# Reading a minibinder's interface with HRbin20_01499

The target is the bacterial UPF0102 protein HRbin20_01499, or possibly one domain of it. Its binding site combines a helix with neighboring strands and loops.

Target sequence: MDRHSTGRRGEHLAEQFLLEQGYRIVTRNFRLGRHGEIDLIAYDGAALVFIEVKYRRTATYGTPEDAITAAKRRQLRRIAEGFLAITALEAREYRFDVIAIEEGADGSIAIRHWRNAFW

Starting minibinder, 67 residues: MKLSYDELKALFEKSVPRIIKFLEEEVEEVKKENPSDEEVLKETVKDNIEIMKAFVKHRKKLAERLQ

Here is the predicted structure of the unmutated complex.
């Protein structure tokens, strides 16, 4: 309940943010077997964007997840490669973005969007 | 959106070698990281079968758009 509710909330907020920025959502929660899943996949114009969502309440100080480990980057890249092999979608550009969302105790929302965070 | 036969054929011809290469890489990586581990290899083959099922399902969906 807690983890799934929090994950769903973060992904919902990220999706709404992307729609407001003119993105077109392609897939939510794409899973590739035991490799895992990608939270959101969307077009930003001619770019196909794979999106990792990080959501935290700010009840505790410091420790936003600043960097994605090399192992996590390899994992996500492999899932994206599988998605492309399965769907045969084509785009002029492929990139990974990170959307970090912090929700304050007062209900405030701060969204940070790191374009082209890794590949 | 509708697809001509030539468009569908072109998508199929591009995507079959890509999925085959992807599946081969999955097996090669597991064999490199886990030499002689038969159980891990069997699990990888089962995952590859599910990936191929997803590929076929997607191609059936594209074929429904044939005019």
């Amino acid at each position: 309940m807690d983890r799934h509710s929090t994950g769903r909330r973060g992904e919902h907020l990220a999706e709404q943010f992307l729609l407001e920025q003119g993105y077109r959502i392609v897939t939510r929660n794409f899973r590739l077997g035991r490799h895992g899943e990608i939270d959101l996949i969307a077009y930003d114009g001619a770019a196909l964007v794979f999106i990792e969502v990080k959501y935290r309440r700010t009840a505790t100080y410091g420790t936003p997840e600043d960097a994605i480990t090399a192992a996590k980057r390899r994992q996500l890249r492999r899932i994206a490669e599988g998605f492309l092999a399965i769907t045969a979608l084509e785009a002029r550009e492929y990139r990974f973005d990170v959307i970090a969302i912090e929700e304050g105790a007062d209900g405030s929302i701060a969204i940070r969007h790191w374009r082209n965070a890794f590949w | 959106m509708k697809l001509s036969y030539d468009e569908l054929k072109a998508l199929f011809e591009k995507s079959v070698p890509r999925i085959i290469k992807f599946l081969e890489e999955e097996v090669e990586e597991v064999k490199k990281e886990n030499p002689s581990d038969e159980e891990v290899l069997k699990e990888t083959v089962k995952d590859n079968i599910e990936i191929m099922k997803a590929f076929v399902k997607h191609r059936k969906k594209l074929a429904e758009r044939l005019q």

At the start, F22 on binder helix 1 lies against target L32, R78, E81, G82 and A85, while binder E25 and E26 form salt bridges with target R78. Along binder helix 2, E43 and D47 meet target R34, I51 meets target L32, and F55 and H58 cover target I86.

All structures and binding effects here are computed predictions, not laboratory measurements.

## Trial 1: E26->A and E43->P

With E26->A and E43->P, the modelled complex seems far more loosely bound than the start. E26 originally engages target H35 and R78, and E43 makes a backbone hydrogen bond with target R34. The variant cannot be placed reliably. Lost polar contacts, a proline disturbing helix 2, or both could be responsible.

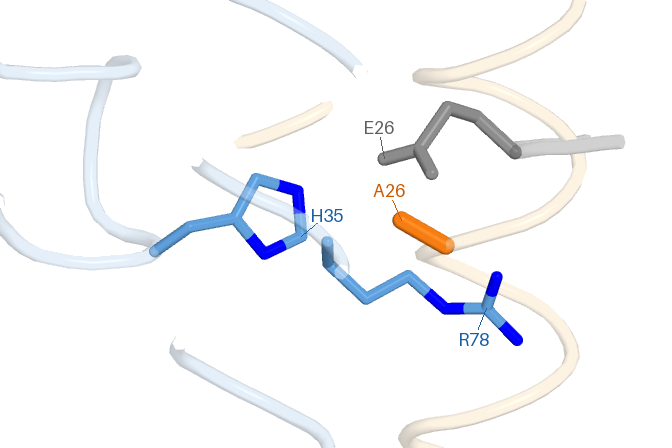
E26->A beside target H35 and R78, with the old side chain gray, the new one orange and target residues blue. Throughout, dashed lines are the polar contacts of just the one model drawn; a bond that most other predictions lack is treated as absent in the text.

## Trial 2: F22->L

It would seem that F22->L leaves predicted affinity much lower. Phenylalanine spans target L32 and the target helix, whereas the leucine variant has no dependable binding orientation. Hydrophobicity alone probably cannot replace that broad ring.

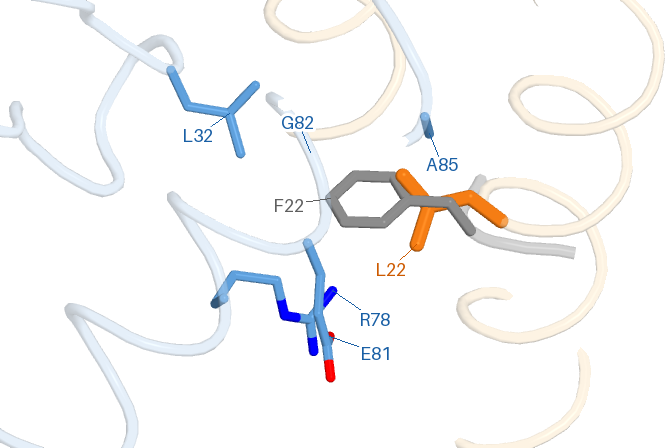
F22->L with target L32, R78, E81, G82 and A85.

## Trial 3: H58->M

After H58->M, predicted affinity is lower. Both side chains rest against target I86 and T87, so the contacts don't explain the drop.

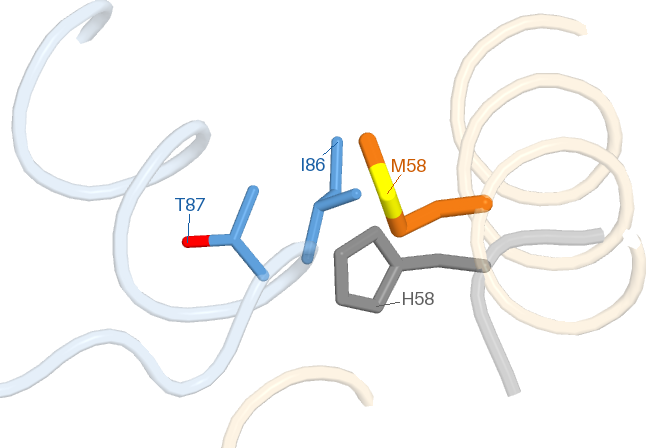
H58->M with target I86 and T87.

## Trial 4: F22->I and F55->I

With F22->I and F55->I, the complex is predicted to be much looser. The rings facing target L32 and I86, respectively, give way to smaller, branched side chains, and the binder's placement becomes uncertain. Trial 2 makes position 22 a suspect, but the effects aren't separated.

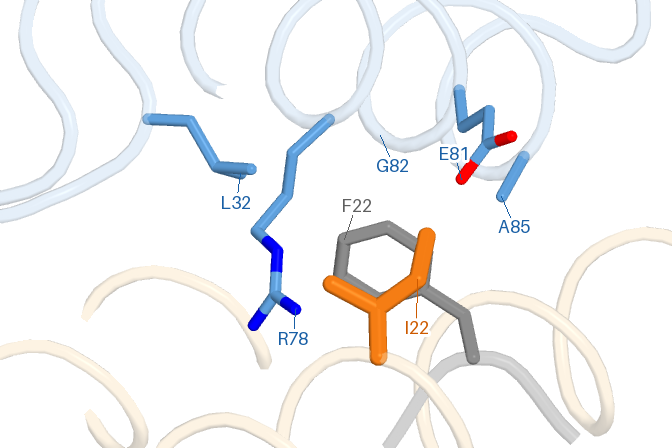
F22->I with target L32, R78, E81, G82 and A85.

## Trial 5: A54->T

A54->T appears to leave computed affinity higher. On helix 2, alanine only grazes target I86, while threonine packs against both F30 and I86 of the target. Its extra bulk plausibly fills a gap between strand and helix, although binder F22 loses contact with target A85. This becomes the current lead.

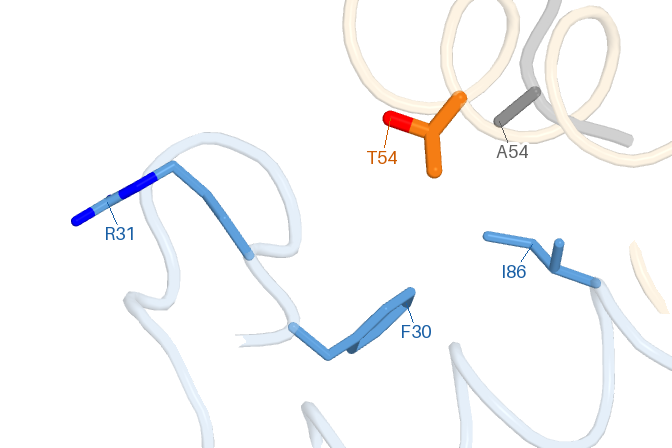
A54->T with target F30, R31 and I86.

## Trial 6: I51->H

After I51->H, predicted affinity is far below the current lead's. Histidine still touches target L32, but a polar ring probably suits that leucine less well than isoleucine does. Binder K14 also loses its packing against target A88.

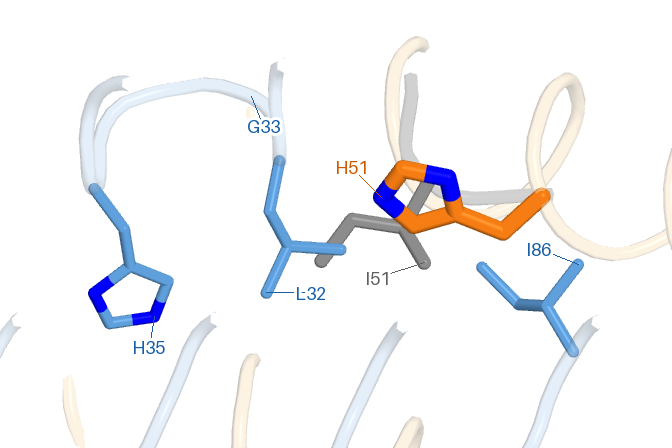
I51->H with target L32, G33, H35 and I86.

## Trial 7: R18->A and D47->N

With R18->A and D47->N, the modelled complex seems more tightly bound. Position 18 keeps touching target A85 but gives up a salt bridge to target E90. Position 47 still packs against target G33 and R34 and hydrogen-bonds to the latter's backbone, also losing its salt bridge.

The contacts don't explain the gain, and neither substitution can take sole credit. Both join the current lead.

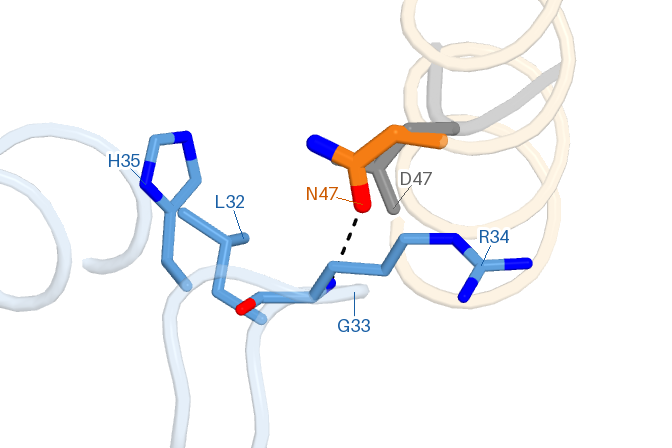
D47->N with target L32, G33, R34 and H35.

## Trial 8: A18->V

It would seem that A18->V leaves predicted affinity much lower. Alanine sits against target A85, and with valine no convincing arrangement emerges. Since the longer arginine is accommodated here, the likely trouble is branching next to the backbone, which can crowd a close contact and is less favorable in helices.

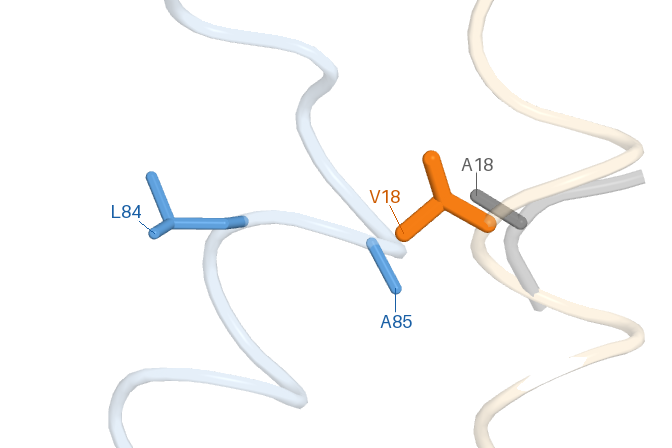
A18->V laid onto the earlier design's pose, with target L84 and A85.

## Trial 9: N47->E

After N47->E, expected affinity is lower. Glutamate keeps the contacts with target G33 and R34 and adds a salt bridge to that arginine. Its extra length, or the cost of stripping water from a charge, may outweigh the pairing.

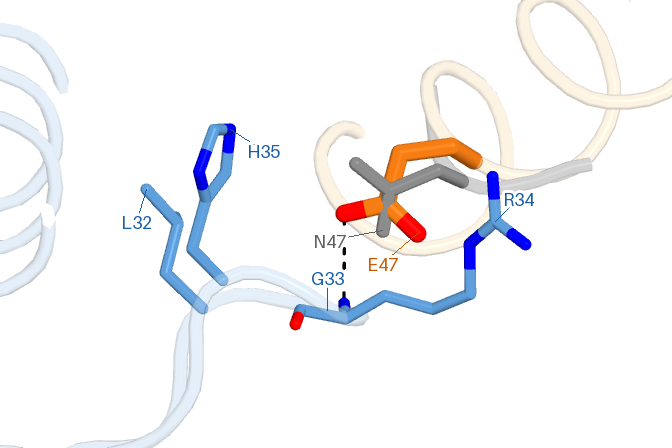
N47->E with target L32, G33, R34 and H35.

## Trial 10: E26->Y and T54->E

With E26->Y and T54->E, the modelled complex seems far looser. Tyrosine replaces polar bonds to target H35 and R78 with packing, while binder E54 loses target F30 and only skims R31, L32 and I86 there. Binder F22 and E25 also lose their bonds to target R78. New contacts from binder I19 to target A85 and binder N47 to target H35 apparently cannot compensate.

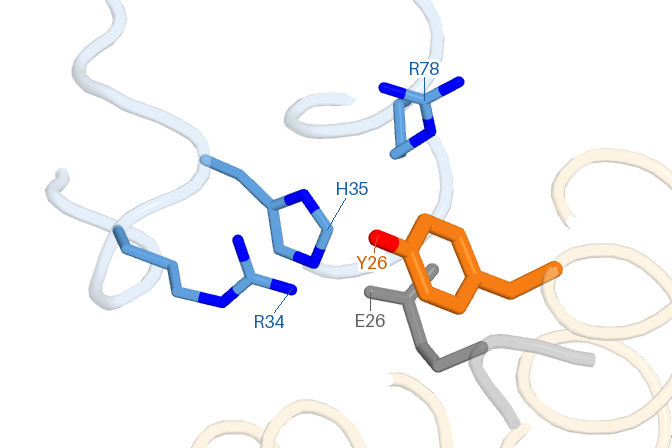
E26->Y with target R34, H35 and R78.

## Trial 11: E25->G

E25->G appears to leave computed affinity much lower. The salt bridge to target R78 disappears, as does packing between binder I19 and target I86. Besides removing the charge, flexible glycine may destabilize helix 1.

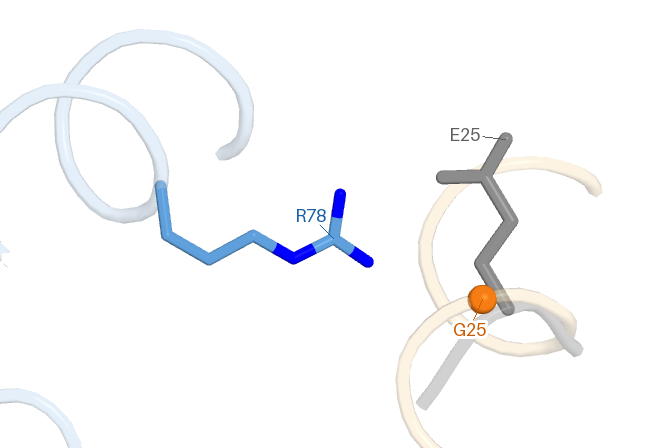
E25->G with target R78.

## Trial 12: A18->S

After A18->S, predicted affinity is lower. Serine still touches target A85, and binder F22 regains contact with that residue, so no missing contact accounts for this. Serine's weaker helix preference may matter, as valine's might.

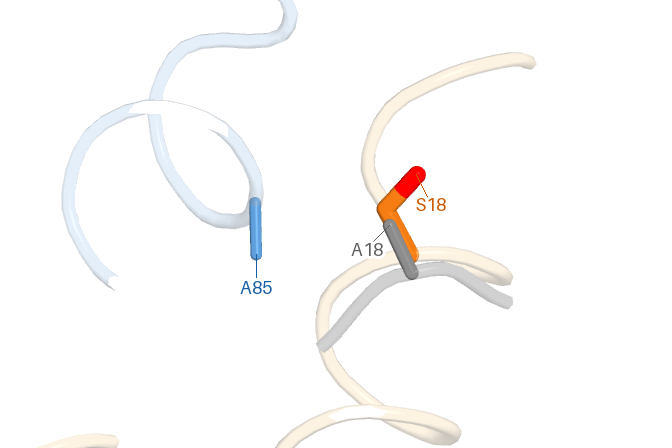
A18->S with target A85.

## Trial 13: R59->Y

With R59->Y, the complex is predicted to be more tightly bound. Arginine at this helix 2 position has no consistent partner, whereas tyrosine hydrogen-bonds to the backbone of target I86. Binder S15 also gains hydrogen bonds to the backbone of target A85 and I86. The ring may help seat the binder at the end of the target helix, and it joins the current lead.

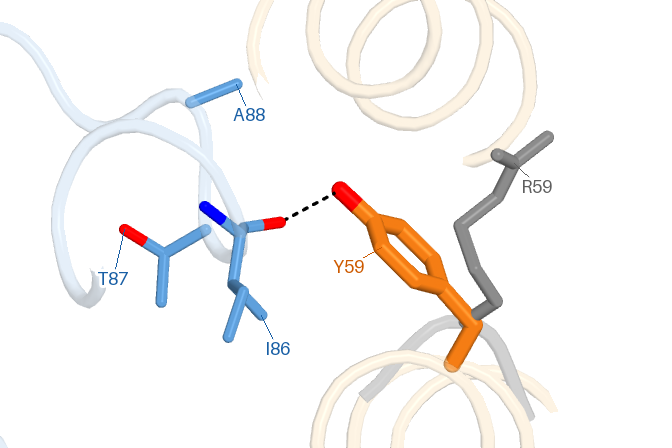
R59->Y with target I86, T87 and A88.

## Trial 14: Y59->F

It would seem that Y59->F leaves predicted affinity about where it was. Without the hydroxyl, the hydrogen bond goes and the ring only brushes target I86. That bond therefore looks dispensable, though the current lead keeps tyrosine.

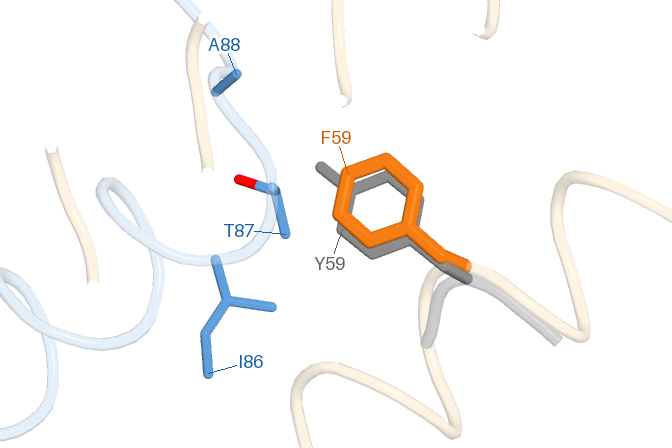
Y59->F with target I86, T87 and A88.

## Trial 15: I19->L and Y59->H

After I19->L and Y59->H, expected affinity is about the same. Histidine preserves the hydrogen bond to the backbone of target I86. On helix 1, isoleucine's packing against that residue gives way to glancing contacts with target A85 and I86. The pair is tolerated but not carried forward.

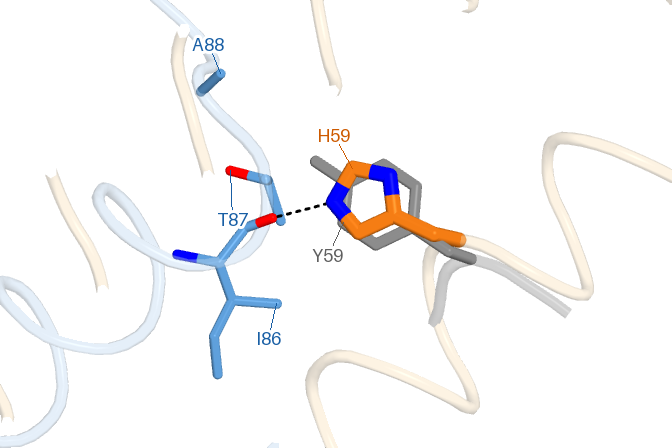
Y59->H with target I86, T87 and A88.

## Trial 16: K14->Y and E26->W

With K14->Y and E26->W, the modelled complex seems more loosely bound. Position 14 on helix 1 keeps target A88 but loses its salt bridge to target E90. Tryptophan lies against target H35 and R78 without glutamate's polar bonds. Target R78 gains a salt bridge with binder E29 but loses its bonds to binder F22 and E25. Either substitution could contribute.

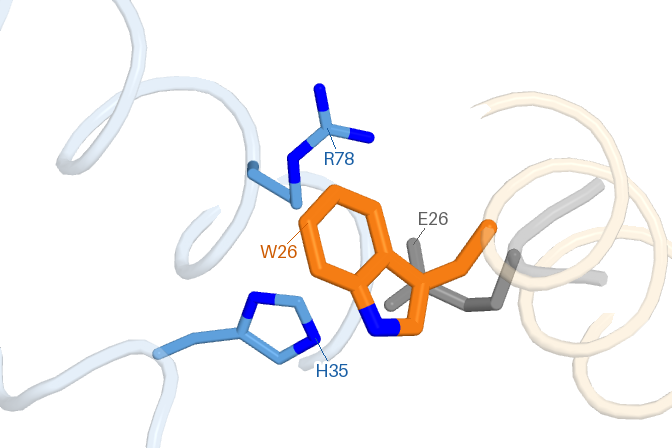
E26->W with target H35 and R78.

## Trial 17: F55->Y

F55->Y appears to leave computed affinity roughly unchanged. Either ring covers target I86. Binder Y59 gains packing there while binder S15 loses its hydrogen bonds to the target backbone, possibly an even trade. The current lead keeps F55.

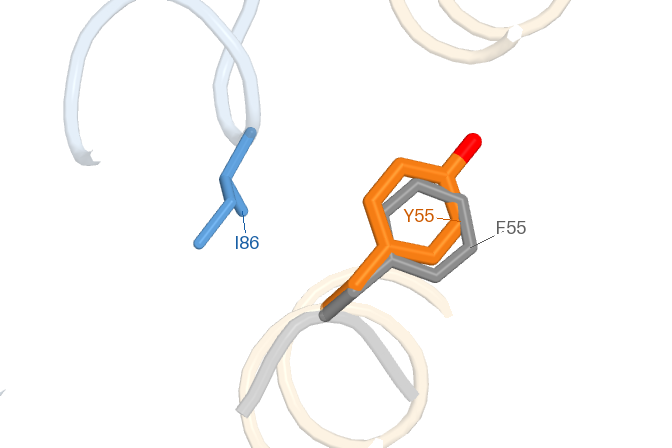
F55->Y with target I86.

## Trial 18: F22->P

After F22->P, predicted affinity is far lower. The ring that contacts target L32, R78, E81 and G82 is gone, and no reliable bound structure remains. Proline probably distorts helix 1 as well.

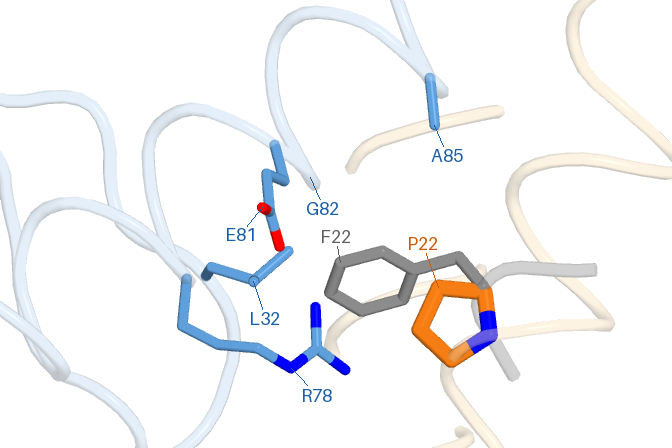
F22->P with target L32, R78, E81, G82 and A85.

## Trial 19: E26->Y

With E26->Y alone, the modelled complex seems more loosely bound. Packing again replaces the polar bonds to target H35 and R78, and that arginine exchanges its bonds to binder F22 and E25 for one to binder E29. The extra contacts of binder I19 and N47 from trial 10 reappear. The drop is smaller than in that trial, suggesting that T54->E adds its own penalty, although the two backgrounds differ at position 59.

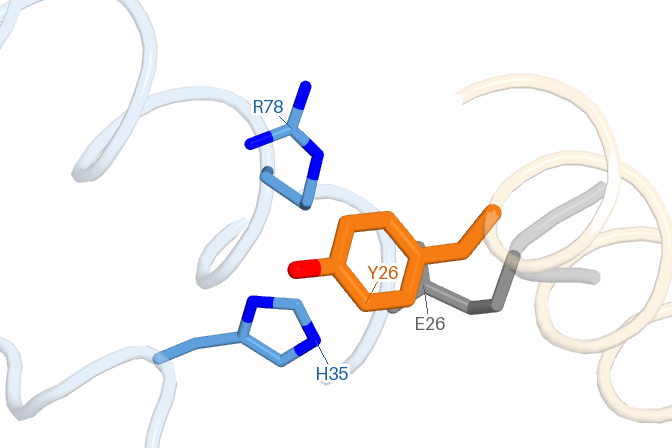
E26->Y with target H35 and R78.

## What this target wants from a binder

The best design comes from trial 13. It carries R18->A, D47->N, A54->T and R59->Y, and is predicted to bind far better than the start.

Final sequence: MKLSYDELKALFEKSVPAIIKFLEEEVEEVKKENPSDEEVLKETVKNNIEIMKTFVKHYKKLAERLQ

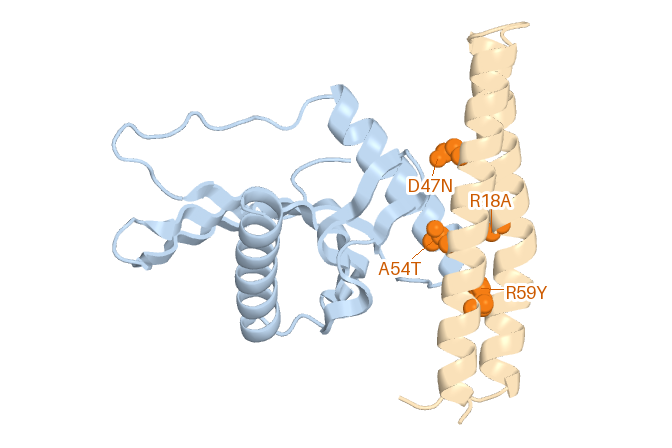
The final complex, with the target pale blue, the binder pale orange and side chains that differ from the start as orange spheres.

The predictions favor a largely nonpolar center: binder F22 across target L32 and the adjacent helix, binder I51 on target L32, and binder T54 against target F30 and I86. Around target I86, they prefer histidine to methionine at binder position 58 and accept either phenylalanine or tyrosine at 55 and 59.

At the polar edge, they favor glutamates at binder positions 25 and 26 facing target R78. They also favor alanine at 18 against target A85 together with neutral asparagine at 47 beside target R34, so an extra salt bridge is not automatically useful.

They argue against replacing the ring at binder position 22, or introducing valine or serine at 18, glycine at 25, bulky aromatics at 26, histidine at 51, and glutamate at 47 or, less certainly, 54.